The target was the bacterial phosphocarrier protein HPr.

Target sequence: MDVVQNLKIMNKLGLHARAAAKIVELANSHRSKLYLKKDGHEVDGDSILSILTLACPRGSEVQARIVGEDSEQFMLALQDLFERRFGEHQ

Starting minibinder sequence: SEEAEEEVEGMSEEEKEEFREENADEYEEDMKELLEDMEEQAPKLSSKQLMRRFDRNLDKLIKKYGPYFDVLFSESFPQRFIDFLQSR

Co-folded model of the target and the binder:
């Protein structure tokens, strides 16, 4: 089952290396596959390097597409991660 | 850790620069080793395998330095590696 959601980048540094690593860690803890898309460019969400190619500063929106049996649980966790600014205070 | 996150957030630009200077030798050696490993493996691995290996090695460095990685890491570095992958 595919779940699609737009997520807003709220942390000061955007989708930088540590944020990307946390997304990948979350992806590795779920069975579903994550894809992230910005400006027509879609990448695998299980690769730090691939996520970094999106170049998402603060204020950007990225489309998350999750495919698999636990896609709803994964999307909720991903939304929470974005809302918590990847654990950053800014 | 939360203590490290708070410490980094509270660092002045002067404190950040001092931290960079104090850790430059170790950090630069870590990054050099990462890049040398990638160059050594490039003829042996597919681009997909190389990206996964890069991710594991980078993740190890991210975990080693924790929140201080944000002080040390240059945003230009990932683009240079991506350019390397695309050129092969």
């Amino acid at each position: 089952m595919d779940v699609v959601q737009n997520l807003k980048i709220m942390n000061k540094l955007g989708l930088h290396a540590r944020a990307a690593a946390k997304i990948v860690e979350l992806a590795n803890s779920h069975r579903s596959k994550l894809y992230l898309k910005k400006d027509g460019h879609e990448v695998d969400g299980d690769s730090i390097l691939s996520i970094l190619t999106l170049a998402c500063p603060r204020g950007s929106e990225v489309q998350a597409r999750i495919v698999g049996e636990d896609s709803e649980q994964f999307m909720l966790a991903l939304q929470d991660l974005f809302e918590r600014r990847f654990g950053e205070h800014q | 850790s939360e203590e490290a996150e708070e410490e980094v957030e509270g660092m002045s630009e002067e404190e950040k620069e001092e931290f960079r200077e104090e850790n430059a030798d170790e950090y630069e050696e870590d990054m050099k080793e990462l890049l040398e490993d990638m160059e050594e493996q490039a003829p042996k691995l597919s681009s997909k395998q190389l990206m996964r290996r890069f991710d594991r090695n980078l993740d190890k460095l991210i975990k080693k330095y924790g929140p201080y990685f944000d002080v040390l890491f240059s945003e230009s570095f990932p683009q240079r590696f991506i350019d390397f992958l695309q050129s092969r």

All structures and effects on binding described here were predicted by computation, not measured.

Round 1 combined M51N, I62W and F73I, and the modelled interaction became far weaker. In the starting binder, Met51 on helix 3 grazed target Ser47, Leu49 and Ser50, Ile62 lay against target Ala17 and Arg18, and loop residue Phe73 also met that alanine. The variant could not be placed reliably, leaving the cause unclear. The start remained the working design.

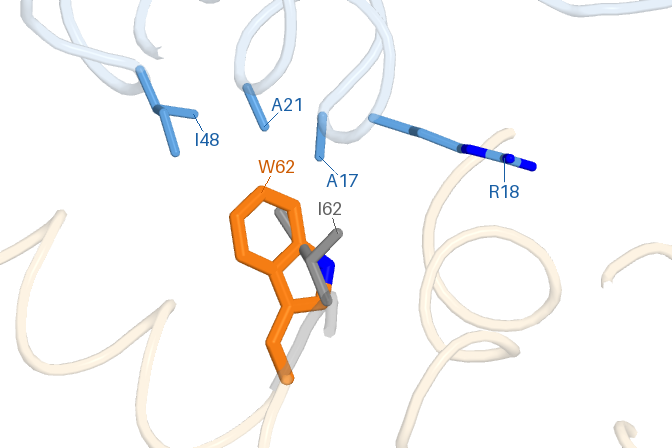
I62W near target Ala17, Arg18, Ala21 and Ile48, with the old side chain gray, the new one orange and target residues blue. Throughout, dashed lines are the polar contacts of just the one model drawn; the text goes by what most predictions agree on, which may be fewer bonds.

Round 2 made M51L, F54M and F81I, for a large predicted gain. All three positions faced target Leu49. Leu51 settled against it more fully than methionine had, Met54 touched it less than phenylalanine had, and Ile81 on helix 5 preserved the contact. The binder's Ile62, Phe73 and Pro78 also gained contacts with target Ile48, Leu52 and Leu49, respectively. The hydrophobic surfaces probably fitted better, though no single edit could be credited. This became the working design.

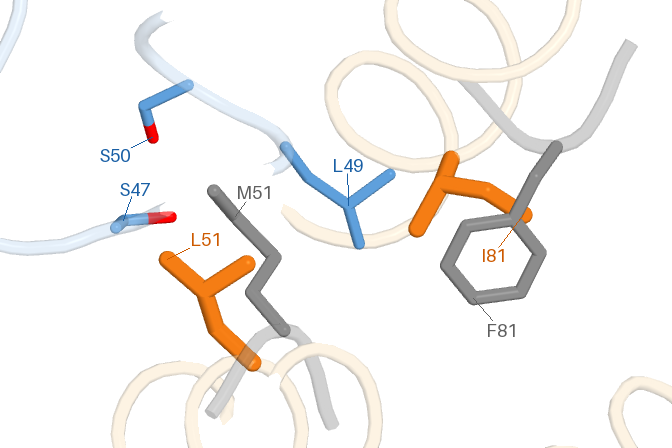
M51L and F81I beside target Ser47, Leu49 and Ser50.

In round 3, P67Y was predicted to be tolerated, without benefit. On helix 4, tyrosine leaned on target Arg18, which proline had only brushed, but the binder's Asp55 and Ile62 lost their packing against target Ile48. These shifts may have cancelled out, and the edit was not kept.

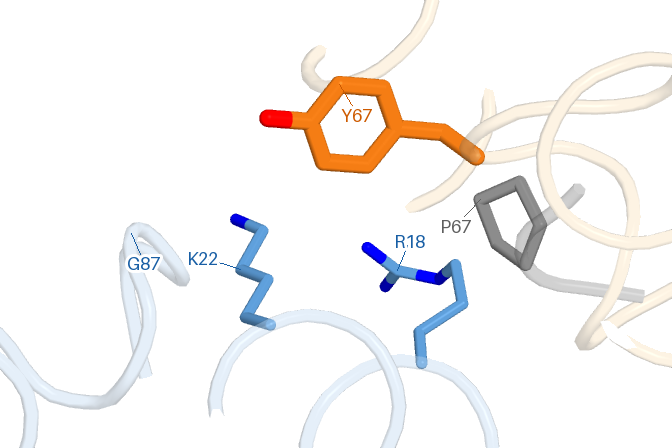
P67Y with target Arg18, Lys22 and Gly87.

Round 4 tried E5M, E6A and P67R, which left the modelled interaction about the same. On helix 1, Met5 removed a negative charge near target Glu88 and rested on target His89, which Ala6 skimmed. Arg67, like proline, hardly reached target Arg18. Any relief of repulsion may have been offset by lost contacts with target Ile48 and His16. The working design stood.

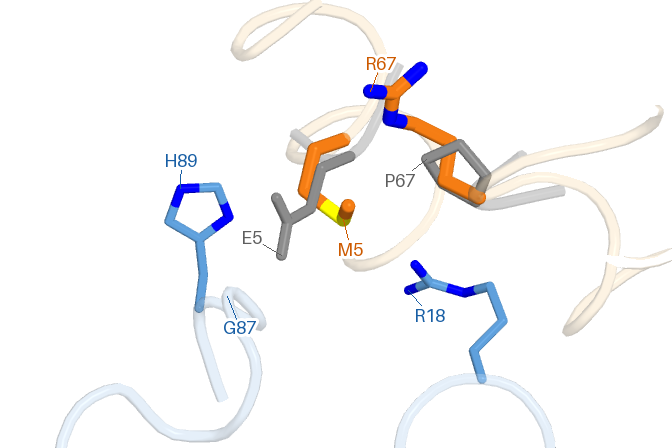
E5M and P67R near target Arg18, Gly87 and His89, with the old binder laid onto the new pose.

I82F, in round 5, performed on a par with the working design in silico. The larger ring on helix 5 turned glancing contacts with target Leu49, Ser50 and Thr53 into fuller ones. Covering more of this surface apparently added little, so Ile82 stayed.

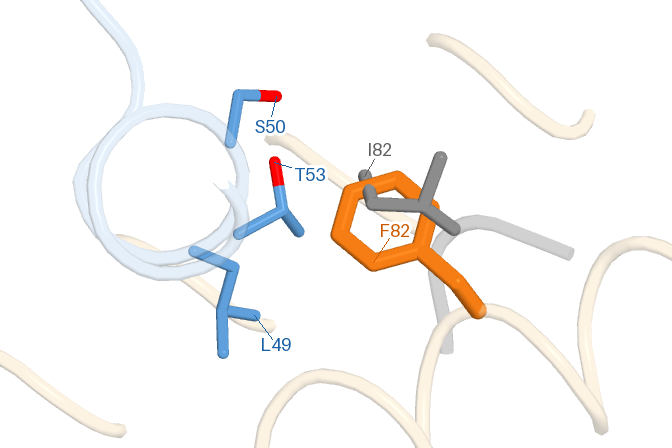
I82F beside target Leu49, Ser50 and Thr53.

Round 6 brought A42K, L51M and I82A, and a large predicted loss. Position 42 on helix 2 had no stable target contact before or after. Met51 and Ala82 both met target Leu49, but the binder's Phe77 and Pro78 came off it, and its Phe73 left target Leu52. The hydrophobic patch may have loosened, though the responsible edit was not isolated. All three were dropped.

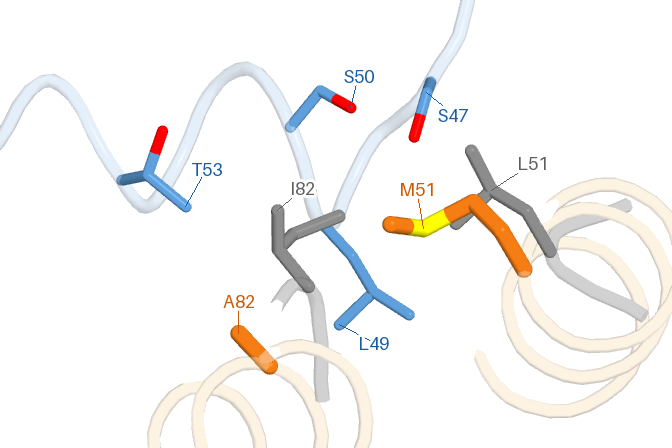
L51M and I82A with target Ser47, Leu49, Ser50 and Thr53.

With E5H, D59F and F73M, round 7 underperformed in silico. His5 hydrogen-bonded to target Arg18, Phe59 on helix 3 extended the aspartate's contact with target Ile48 to Ala21 and Glu25, and Met73 stayed on target Leu52. However, the binder's Glu9 approached the like-charged target Glu88, and its Pro78 lost target Leu49, which may have outweighed the additions. The edits were set aside.

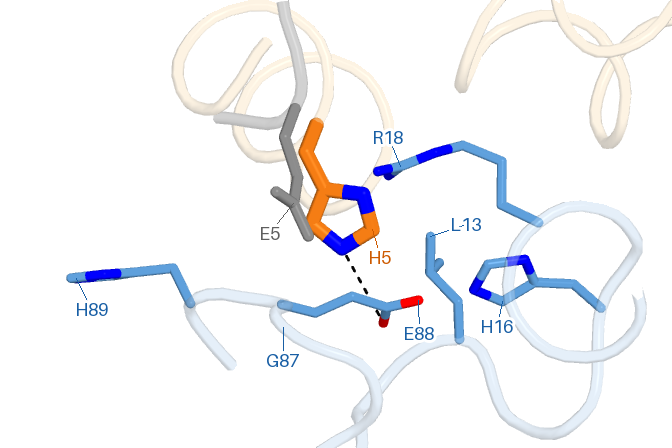
E5H near target His16, Arg18, Glu88 and His89.

Round 8 tested L51A, which was predicted to be severely damaging. Leu51 had rested against target Leu49, and with alanine the model found no dependable binding arrangement. A methyl group was presumably too short to engage this part of the target. Leucine was retained.

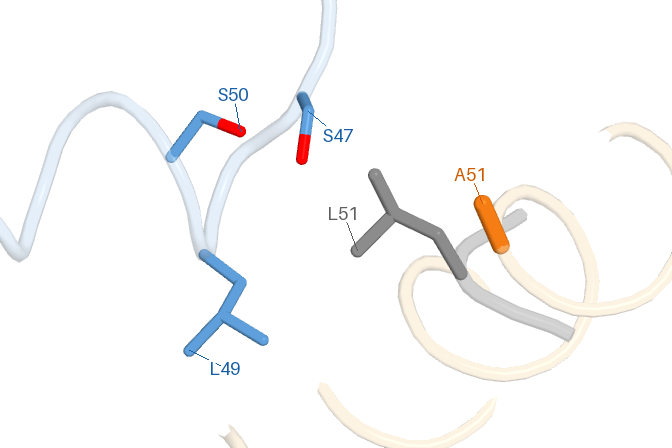
L51A beside target Ser47, Leu49 and Ser50.

Round 9 joined E5H, D59K and P67W, and the modelled interaction weakened sharply. His5 lay against target Glu88 and His89, and Trp67 covered target Arg18 and Glu88, while Lys59 kept only a faint contact with target Ile48. The binder's Glu9 again neared target Glu88. These contacts did not readily explain the size of the loss, and nothing was carried forward.

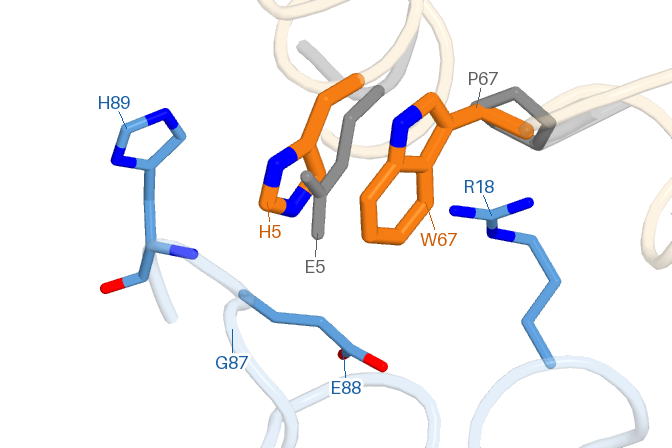
E5H and P67W with target Arg18, Gly87, Glu88 and His89.

In round 10, L51K, D59Q and P78L produced no clear predicted change. Lys51 traded leucine's contact with target Leu49 for a hydrogen bond to target Ser50, suggesting that a long polar side chain could serve here, at least in this combination. Gln59 stayed on target Ile48, while Leu78 held target Leu52 but lost Leu49. The working design was unchanged.

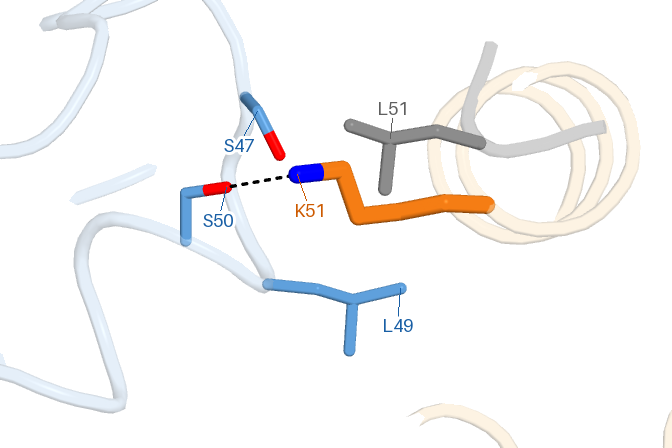
L51K beside target Ser47, Leu49 and Ser50.

Round 11 introduced Y27V and outperformed the working design in silico. Neither tyrosine nor valine at this helix 2 position made lasting contact with the target. Elsewhere, the binder's Glu2 and Glu9 gained hydrogen bonds to target His89, while some packing against target Ile48 and His16 disappeared. The effect was probably indirect, perhaps through how the binder's helices sat together, since the same hydrogen bonds had appeared in round 10 without a net gain. Y27V joined the working design.

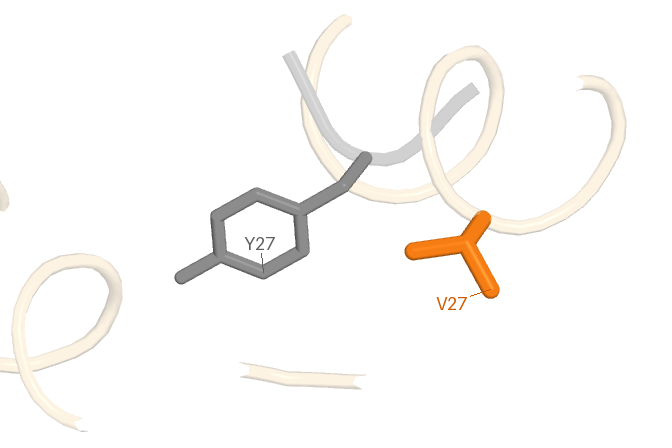
Y27V, with no target residue close enough to be drawn.

D59P gave a predicted loss in round 12. Proline touched target Ile48 as aspartate had, but the binder's Ile62 slipped off target Ala21. Proline lacks the backbone amide hydrogen that helices use for hydrogen bonding, so it may have distorted helix 3. Asp59 was kept.

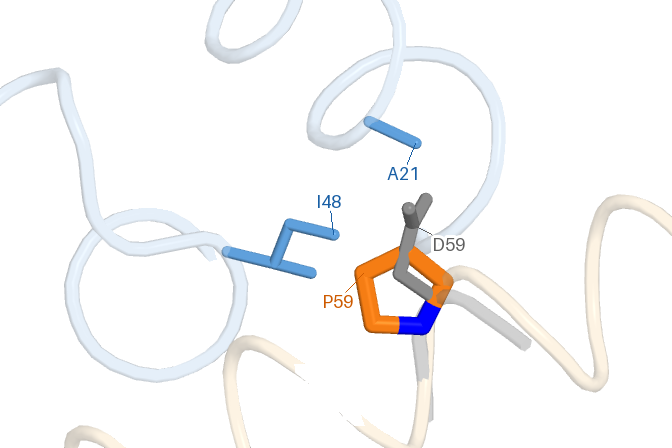
D59P near target Ala21 and Ile48.

Round 13 made E9S, and by the model the binder was about as likely to bind as before. Serine still touched target His89 but gave up the glutamate's hydrogen bonds to it. Meanwhile, the binder's Glu5 gained a salt bridge to target Lys22 and a contact with target His89, possibly compensating. The edit was not adopted.

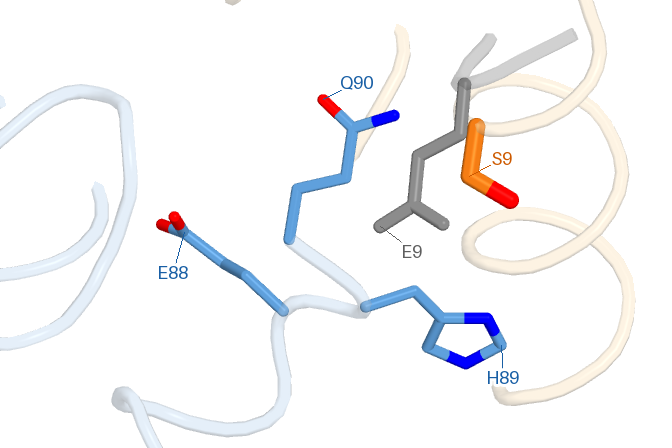
E9S with target Glu88, His89 and Gln90.

After I81N in round 14, the modelled interaction was much weaker. Asparagine still lay against target Leu49, but a polar amide is a poor partner for leucine, and shielding it from water was probably costly. The backbone hydrogen bond from the binder's Gly66 to target Arg18 also vanished. Ile81 remained.

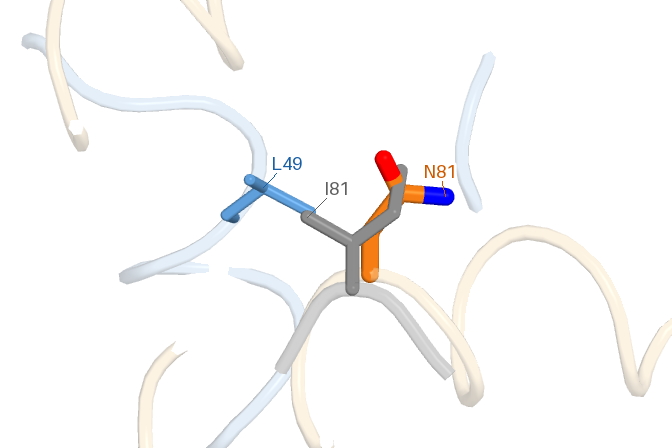
I81N beside target Leu49.

Round 15 combined E5H, E6T and L58D, making binding far less likely by the model. Previously, Glu5 had formed a salt bridge with target Arg18, Glu6 had touched target His89, and Leu58 on helix 3 had met target Leu49. No trustworthy complex emerged for the variant. A charge facing that target leucine was a plausible cause, but L58D was not tested alone. The edits were discarded.

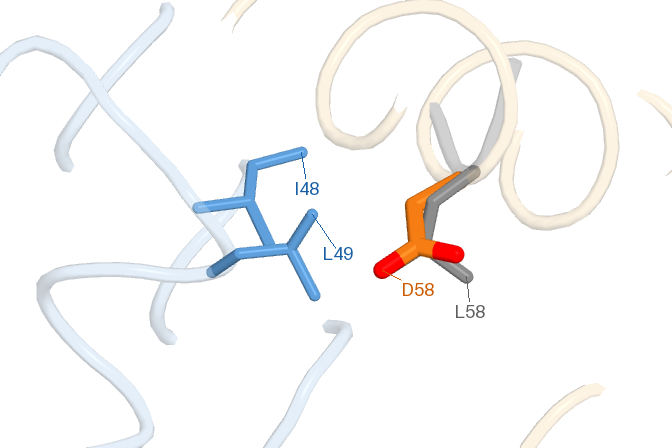
L58D near target Ile48 and Leu49, with the variant laid onto the earlier design's pose.

In round 16, E5Q, S74P and P78L were predicted to be neutral together. Gln5 replaced the salt bridge to target Arg18 with a hydrogen bond and added contacts with target Glu88 and His89. Loop position 74 had no steady partner either way, and Leu78 only skimmed target Ala17 and Leu52, whereas proline had sat against the latter. The salt bridge thus seemed replaceable, but the working design stood.

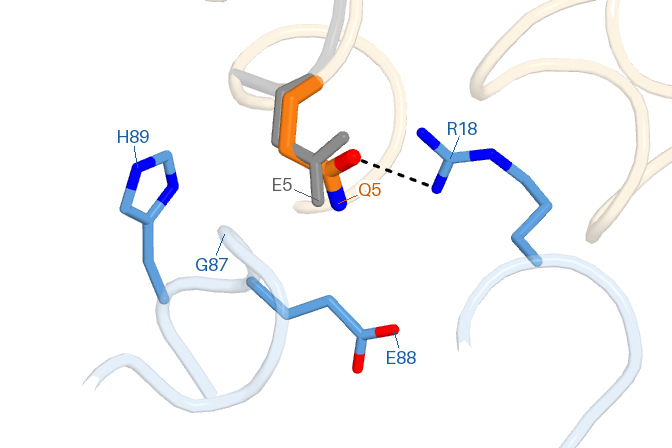
E5Q with target Arg18, Gly87, Glu88 and His89.

The best design overall came from round 11 and carried Y27V, M51L, F54M and F81I. It far outperformed the start in silico, and its interface was predicted with confidence.

Final sequence: SEEAEEEVEGMSEEEKEEFREENADEVEEDMKELLEDMEEQAPKLSSKQLLRRMDRNLDKLIKKYGPYFDVLFSESFPQRIIDFLQSR

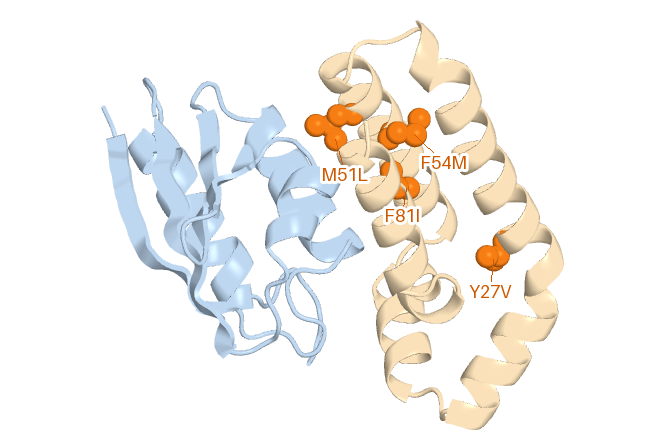
The whole final complex, with the target pale blue, the binder pale orange and side chains that differ from the start as orange spheres.

Above all, the predictions favored aliphatic side chains around target Leu49, supplied by the binder's Leu51, Leu58, Ile81 and Ile82, with Pro78 on target Leu52. Beside this patch, the binder's Asp55 hydrogen-bonded to target Ser47 and the backbone of Ile48 and Leu49. At a second patch, the binder's hydrophobic Ile62 and Phe69 covered target Ala17 and Arg18, while its Asp70 formed a salt bridge with that arginine and a hydrogen bond to target His16. Binder positions 55, 69 and 70 were never edited, so their value was inferred from contacts alone. The helix 1 glutamates engaged target Arg18 and His89, but positions 5 and 9 accepted neutral residues.

The predictions argued against alanine at binder position 51, asparagine at 81, proline at 59 and, less certainly, a negative charge at 58. Aromatic bulk at 67 or 82 added contact without predicted benefit, whereas valine was favored over tyrosine at 27, away from the interface.